Designing a minibinder against a fungal protein-L-isoaspartate(D-aspartate) O-methyltransferase

The starting design is a helical minibinder of 64 residues, modelled against a fungal protein-L-isoaspartate(D-aspartate) O-methyltransferase. All structures and binding effects here are predictions, not experimental findings.

Target sequence: MHAYALEYLEEYLKPGNKVLDVGSGSGYLTACMAAMVKPNGLVVGIDHVKQLVDLSISNISASNREWLDTGLIKMVTGDGRKGCIEYGPYDCIHVGAASPTEPIELINQLKNNGRMFIPIGADSQQIYVYTKDNEGRVSKDAVLGVIYVPLTDLQKQIG

Starting binder: QMSFILDEFLADPAFLKVFVRVLAKNQGKEAGEKVKKTVEKVKKEGKPETYEEGAKLLSEILSN

The predicted pose of the binder on its target:
Amino acid sequence: MHAYALEYLEEYLKPGNKVLDVGSGSGYLTACMAAMVKPNGLVVGIDHVKQLVDLSISNISASNREWLDTGLIKMVTGDGRKGCIEYGPYDCIHVGAASPTEPIELINQLKNNGRMFIPIGADSQQIYVYTKDNEGRVSKDAVLGVIYVPLTDLQKQIG
Amino acid sequence: QMSFILDEFLADPAFLKVFVRVLAKNQGKEAGEKVKKTVEKVKKEGKPETYEEGAKLLSEILSN
Repeated sequence: MHAYALEYLEEYLKPGNKVLDVGSGSGYLTACMAAMVKPNGLVVGIDHVKQLVDLSISNISASNREWLDTGLIKMVTGDGRKGCIEYGPYDCIHVGAASPTEPIELINQLKNNGRMFIPIGADSQQIYVYTKDNEGRVSKDAVLGVIYVPLTDLQKQIG
Repeated sequence: QMSFILDEFLADPAFLKVFVRVLAKNQGKEAGEKVKKTVEKVKKEGKPETYEEGAKLLSEILSN
């Protein structure tokens, strides 16, 4: 599922860009996106499970400790549905766990010319891409509606 | 948990393909080729024997 996320977000994962990764888990995708936005970018990974945040810090420290030390990656324990205003707004938002409702707080933290990839729903999920134009107008597109993808399996199984 | 980016590259060829393409676009063709070659080597010779060896390999390919 991460392949589709990268395809829809790639034009928003440029060097220098600021990224929010909601449901960051093991830090896997967080680190991959950091590799795309360096130098001078920022990836904020947020997860509500402290143990997963600690794991992600351990994983990133083992391979790329300097990215934590320099601030290319910042890992946060918190409610990712509320985004992370402290480091926002963001050029790119990836949401790895389904949202049951319209993600208003995340949309408000999206920069003009920014994009968000987010699954919405429960067991039967639809991926949406929210794009904010240069004037702050928001479009919402259902994507992968013609391609069936089980969007939550990886996130639920990373533990 | 474990291993992790290398395992995902091995388990999800579609992700690897997109990652290499975007990395090459953003960080230079050599960066994308290094990831591709490293994963091909792991497929042929096996995964690194320790967590630390895997982490070092990841550091080399992600930092380019």

The binder's first helix lies against target Tyr28, Cys32 and Asn59. Its second covers target Leu6, Cys32 and Met36 and forms salt bridges with Glu10 and Glu11, while its fourth rests near target Ala62, Ser63 and Trp67. This design is the first lead, and every substitution below is in the binder.

1. Does predicted binding go up, go down or stay flat with Phe4Ile/Phe15Ala/Phe19Leu/Lys25Tyr? Down, sharply. No reliable pose emerges. Three rings that touched the target disappear along with Lys25's salt bridges, so no single substitution can be blamed.

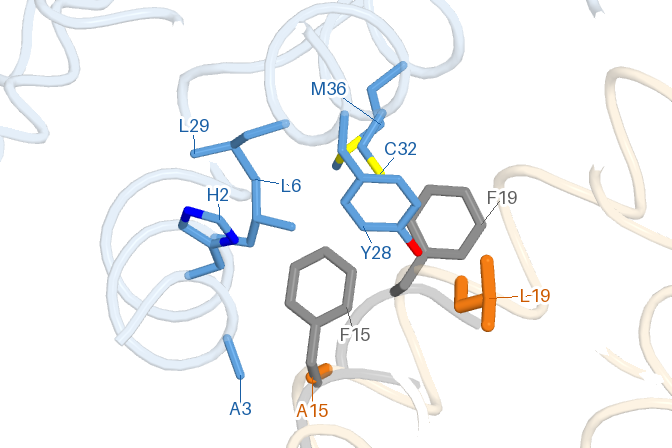
Phe15Ala and Phe19Leu near target Leu6, Tyr28, Cys32 and Met36, with old side chains gray, new ones orange and target residues blue. These views use one predicted model apiece and draw its polar contacts as dashes; the discussion ignores those that don't recur across predictions.

2. Is Phe4Leu/Asp12Arg/Val22Ala/Gln27Asp predicted to bind more strongly or more weakly than the current lead? Far more weakly. Its placement is uncertain, though alanine may be too short to replace Val22 against target Glu10 and Met36.

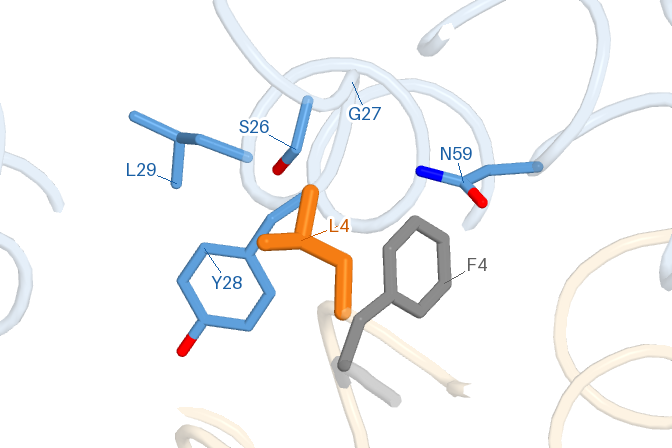
Phe4Leu, laid onto the earlier pose, near target Tyr28 and Asn59.

3. How does predicted affinity change with Phe4Ile/Ile5Val/Phe15His/Gln27Gly? It falls steeply. Again the binder finds no dependable position. Glycine cannot make Gln27's side-chain hydrogen bond to target Lys38, one of several possible costs.

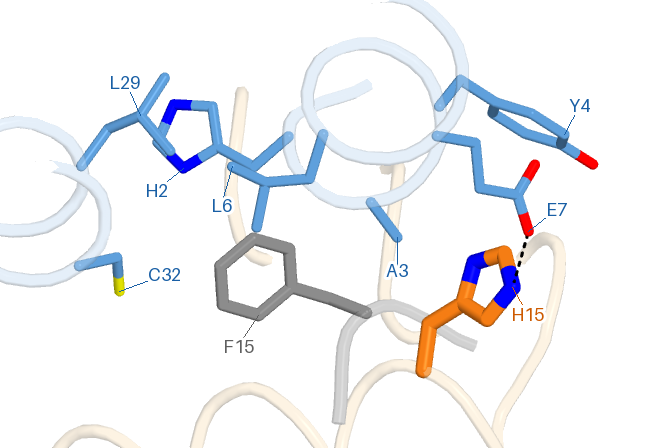
Phe15His near target His2, Ala3, Leu6 and Cys32.

4. Is Gln1Ser/Phe4Tyr/Ser59Thr/Ser63Asn predicted to outperform the current lead? Yes, and it becomes the lead. Where Phe4 touched target Asn59, Tyr4 also reaches Ser26, Gly27 and Tyr28, a partly polar pocket that plausibly suits a hydroxyl-bearing ring. Binder Asn63 hydrogen-bonds to target Glu66 and Trp67 instead of Lys38 and Asn64, so credit may be shared.

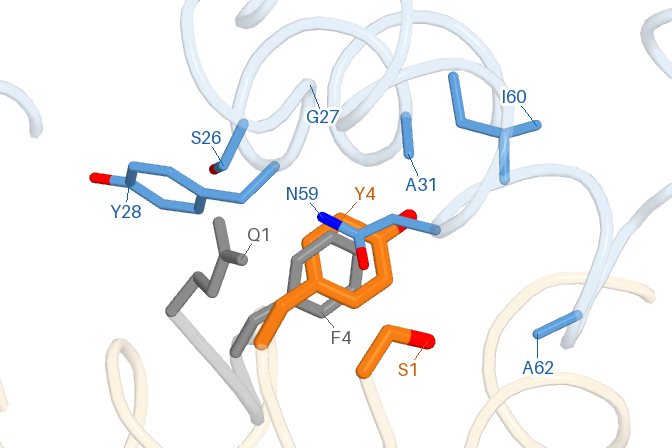
Phe4Tyr and Gln1Ser with target Ser26, Gly27, Tyr28 and Asn59.

5. Would Phe19Glu/Asn26Arg/Tyr51Trp/Leu62Arg make the modelled complex more or less stable? Much less stable. No trustworthy pose results. Phe19 covered target Cys32 and Met36, and Leu62 lay against target Trp67, so charges probably fit these greasy sites poorly.

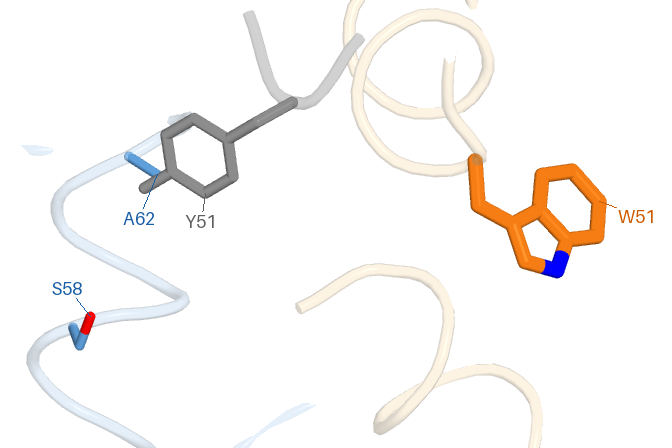
Tyr51Trp, laid onto the earlier pose, near target Ser58 and Ala62.

6. Does Ile5Ala/Leu23Ile/Thr59Val make the binder stickier in the prediction? No, far less sticky. Ala5 only grazes target Tyr28, where isoleucine covered both Tyr28 and Cys32. Val59 lacks the hydroxyl that bonded to target Ser63's backbone. Ile23's added contact with target Met36 apparently cannot compensate.

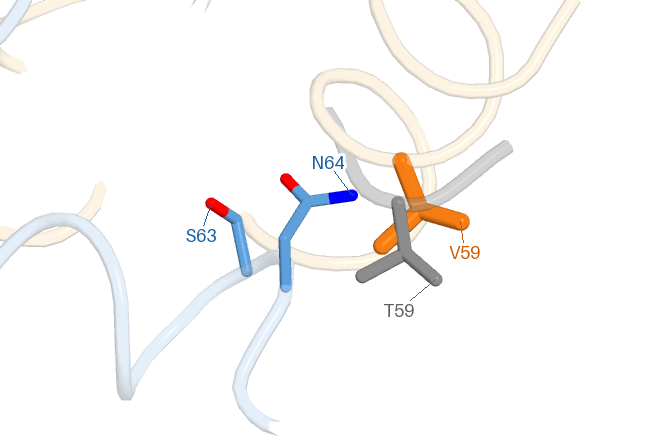
Thr59Val beside target Ser63 and Asn64.

7. Up, down or flat: where does Phe15Tyr/Arg21Ala/Val22Leu/Asn63Ala take predicted binding? Down, by a wide margin. The alanines remove a salt bridge to target Glu10 and hydrogen bonds to target Glu66 and Trp67. Tyr15 also loses target Cys32, although Leu22 gains Leu6.

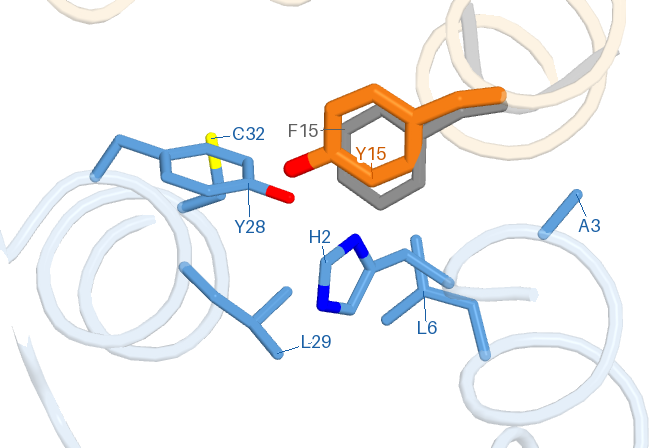
Phe15Tyr among target His2, Leu6, Tyr28 and Cys32.

8. Should we expect Tyr4Gln/Leu23Tyr to be a stronger or weaker binder than the current lead? Much weaker. Tyr23 adds target Met36 to its contact with Ala35, but Gln4 keeps none of tyrosine's steady contacts. Polarity without a ring seems insufficient for that pocket.

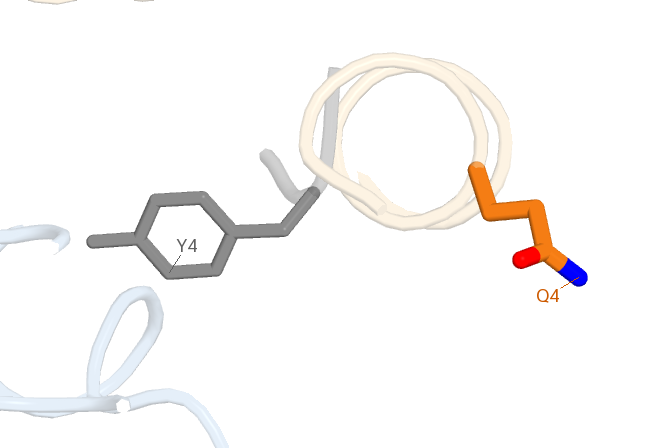
Tyr4Gln, with the old binder laid onto the new pose and no target residue close enough to draw.

9. What happens to predicted affinity with Tyr4Trp/Val22Ile/Gln27Lys? It rises, and this design takes the lead. Trp4 gives up target Ser26 but reaches Ala31 and Ile60 and hydrogen-bonds to target Ser63 and the Asn59 backbone. The longer Ile22 adds target Leu6. These gains may outweigh placing Lys27 beside the like charge of target Lys38.

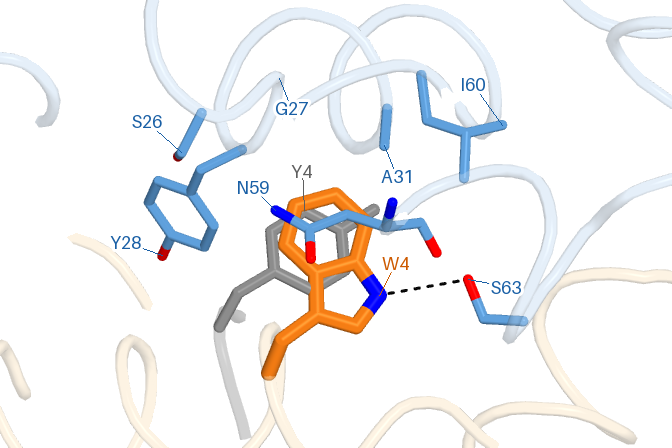
Tyr4Trp with target Tyr28, Ala31, Asn59, Ile60 and Ser63.

10. Does Trp4Tyr/Pro48Gln beat the current lead in predicted binding? No, they perform alike, and the lead stays. Tyr4 loses tryptophan's hydrogen bonds but still lies against target Gly27, Tyr28, Ala31 and Asn59, while position 48 stays off the interface. Tryptophan alone therefore probably does not explain the previous gain.

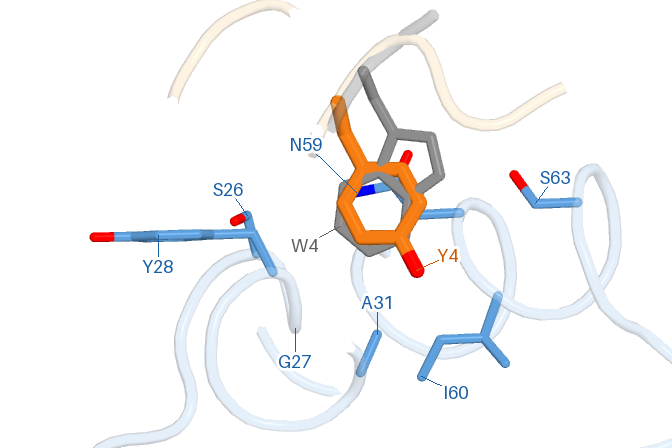
Trp4Tyr with target Gly27, Tyr28, Ala31 and Asn59.

11. With Trp4Phe/Lys27Gln/Thr59Ser, is the predicted complex more or less stable? Less stable. Gln27 relieves the charge clash and Ser59 bonds to target Ser63's backbone, but Phe4 misses target Ala31 and Ile60 and makes no hydrogen bonds. The smaller, wholly nonpolar ring is a plausible cause.

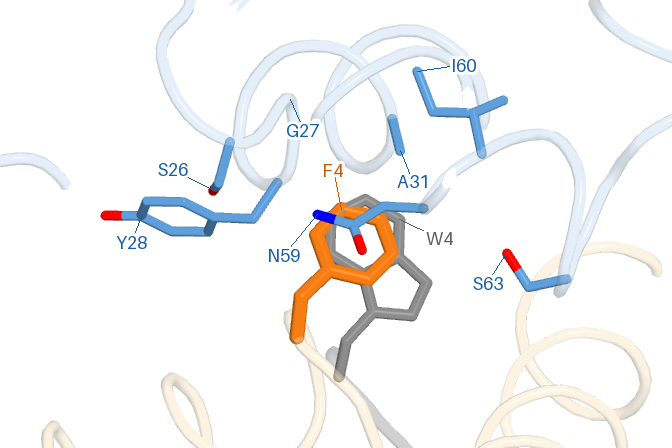
Trp4Phe with target Tyr28, Ala31, Asn59 and Ile60.

12. Is Ala14Glu/Lys37Glu/Leu57Lys/Asn63Ser expected to make the binder stickier? No, about equally sticky, so the lead is unchanged. The first three positions have little or no target contact. Binder Ser63 trades bonds to target Ser63, Asn64 and Trp67 for one to Glu66, suggesting that either small polar residue serves.

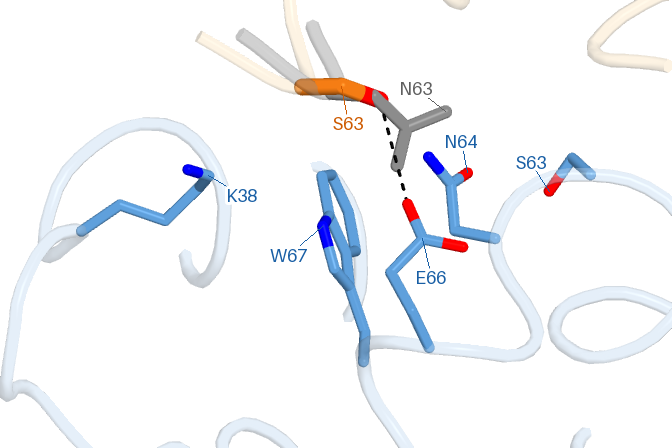
Asn63Ser near target Lys38, Asn64, Glu66 and Trp67.

13. Does Ile5Leu/Phe19Trp/Ile22Leu send predicted binding up or down, or leave it flat? Down, a long way. Both leucines keep their predecessors' partners, and Trp19 even adds target Leu6 and a bond to the Cys32 backbone. Binder Asn26 and Lys27 lose packing against target Pro15 and Lys38, perhaps through crowding, but the contacts do not explain so large a drop.

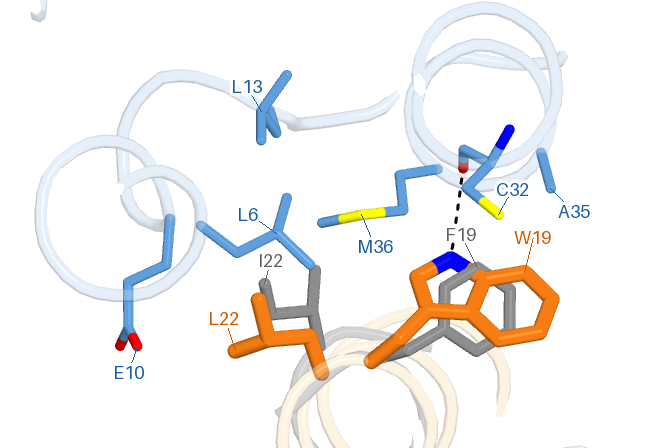
Phe19Trp and Ile22Leu against target Leu6, Cys32 and Met36.

14. Is Ile5Val/Phe9Tyr/Leu23Met a stronger or weaker predicted binder than the current lead? Far weaker. Its pose is unresolved. Phe9 lay against target Tyr28 and Cys32, where an added hydroxyl might be buried without a partner.

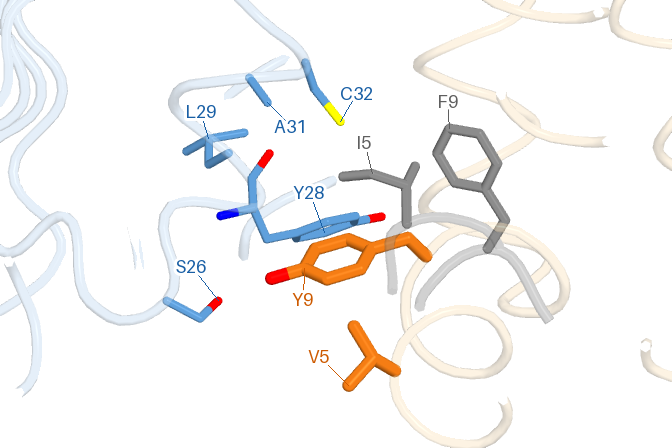
Phe9Tyr and Ile5Val, laid onto the earlier pose, near target Tyr28 and Cys32.

15. How does predicted affinity respond to Phe15Thr/Lys27Gln? It rises, making this the lead. Thr15 gives up target Leu6, Leu29 and Cys32 but keeps His2 and Tyr28 and hydrogen-bonds to the Ala3 backbone. Binder Glu8 and Asp12 gain bonds to target Ser26 and Tyr28, perhaps because the smaller residue lets them settle closer. Gln27 also removes the repulsion with target Lys38, so either substitution may contribute.

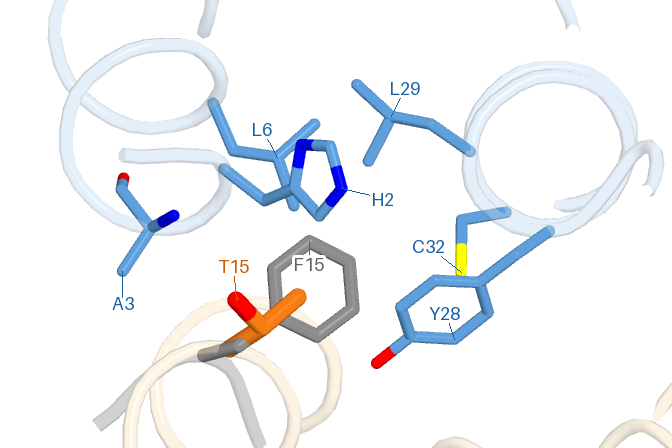
Phe15Thr near target His2, Ala3 and Tyr28.

16. Does the model have Arg21Gln/Leu23His outperforming the current lead? No, it underperforms badly. Neutral Gln21 loses arginine's salt bridges to target Glu7 and Glu10, and binder Lys25 loses target Glu11. His23 only brushes target Ala35, which leucine covered.

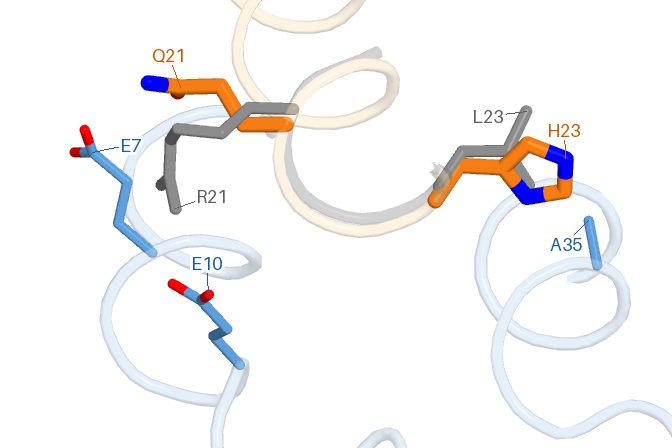
Arg21Gln and Leu23His near target Glu7, Glu10 and Ala35.

17. Would the predicted complex gain or lose stability with Met2Val/Trp4Lys/Val18Tyr/Gln27Tyr? It loses a great deal. No convincing pose remains. Flexible, charged lysine is probably a poor replacement for Trp4's ring, and tyrosine may crowd Val18's site against target Ala3, Leu6 and Glu7.

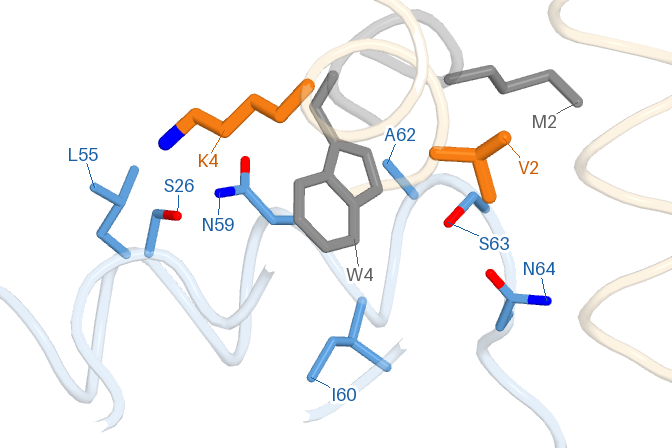
Trp4Lys and Met2Val, laid onto the earlier pose, near target Asn59, Ile60 and Ser63.

18. Is the binder predicted to be stickier with Met2His/Glu8Asp/Val18Leu? No, much less sticky. Leu18 keeps valine's partners and His2 makes no steady contact, while the shorter Asp8 loses target Ser26. Bonds from binder Trp4, Asp12 and Arg21 to target Ser63, Tyr28 and Glu7 also vanish, suggesting a shifted fit.

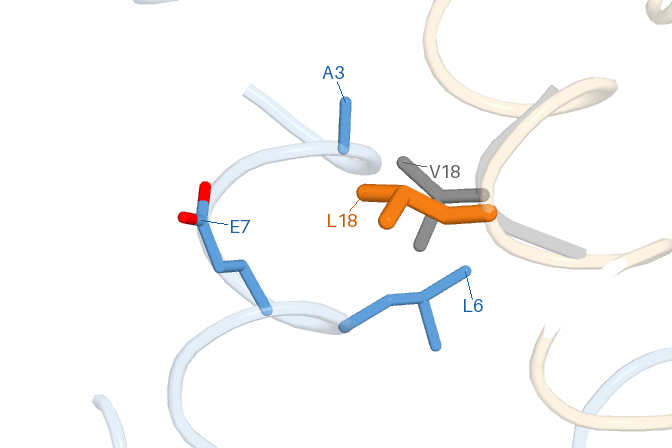
Val18Leu against target Ala3, Leu6 and Glu7.

19. Is predicted binding up, down or flat with Trp4Ile/Glu8Asp/Asp12Glu? Down, heavily. Ile4 leaves the pocket and touches only target Leu55. Asp8 again misses target Ser26, and Glu12 bonds to target His2 instead of Tyr28, so the hold around Tyr28 appears to loosen.

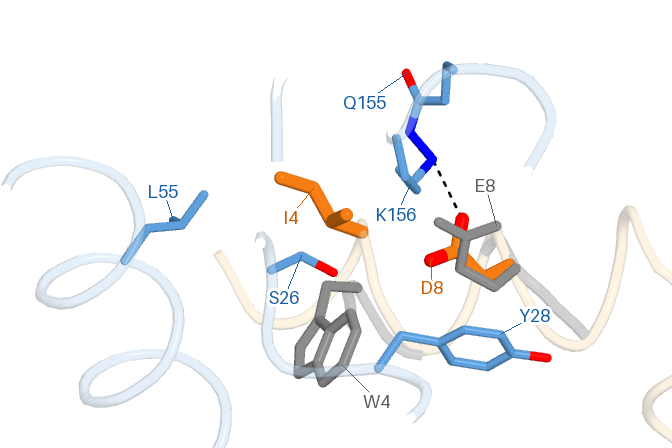
Trp4Ile and Glu8Asp, with the old binder laid onto the new pose, near target Ser26, Tyr28 and Leu55.

Design 15 is the best overall, with a confidently modelled interface and far better predicted binding than the start. It carries Gln1Ser/Phe4Trp/Phe15Thr/Val22Ile/Ser59Thr/Ser63Asn.

Final binder: SMSWILDEFLADPATLKVFVRILAKNQGKEAGEKVKKTVEKVKKEGKPETYEEGAKLLTEILNN

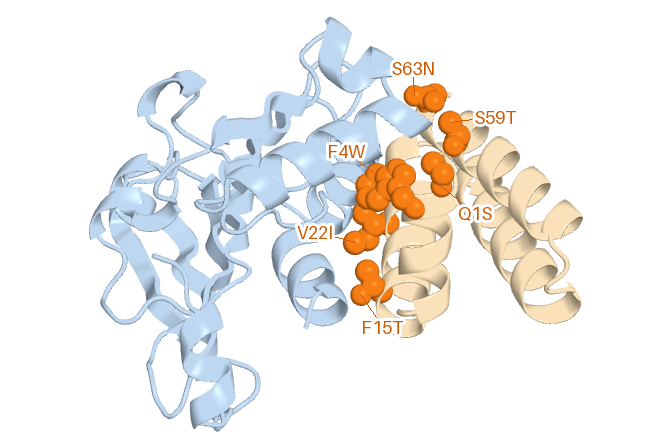
The final complex, with the target pale blue, the binder pale orange and side chains that differ from the start as orange spheres.

The predictions favor tryptophan or tyrosine at binder position 4, filling the pocket around target Tyr28, Ala31 and Asn59. Nearby, they favor Glu8, Asp12 and a small Thr15 bonding to target Ser26, Tyr28 and Ala3. Nonpolar binder Phe9, Val18, Phe19, Ile22 and Leu23 cover the patch formed by target Leu6, Cys32, Ala35 and Met36. Around it, the favored pattern is positive charge at binder positions 21 and 25 facing the target's glutamates, neutral amides at 26 and 27 bonding to its backbone, and asparagine or serine at 63.

Because substitutions came in groups, the warnings are inferences. The predictions argue against removing the ring at binder position 4, shortening Ile5 or Glu8, neutralizing Arg21, or putting charge or extra bulk against the target's nonpolar patch.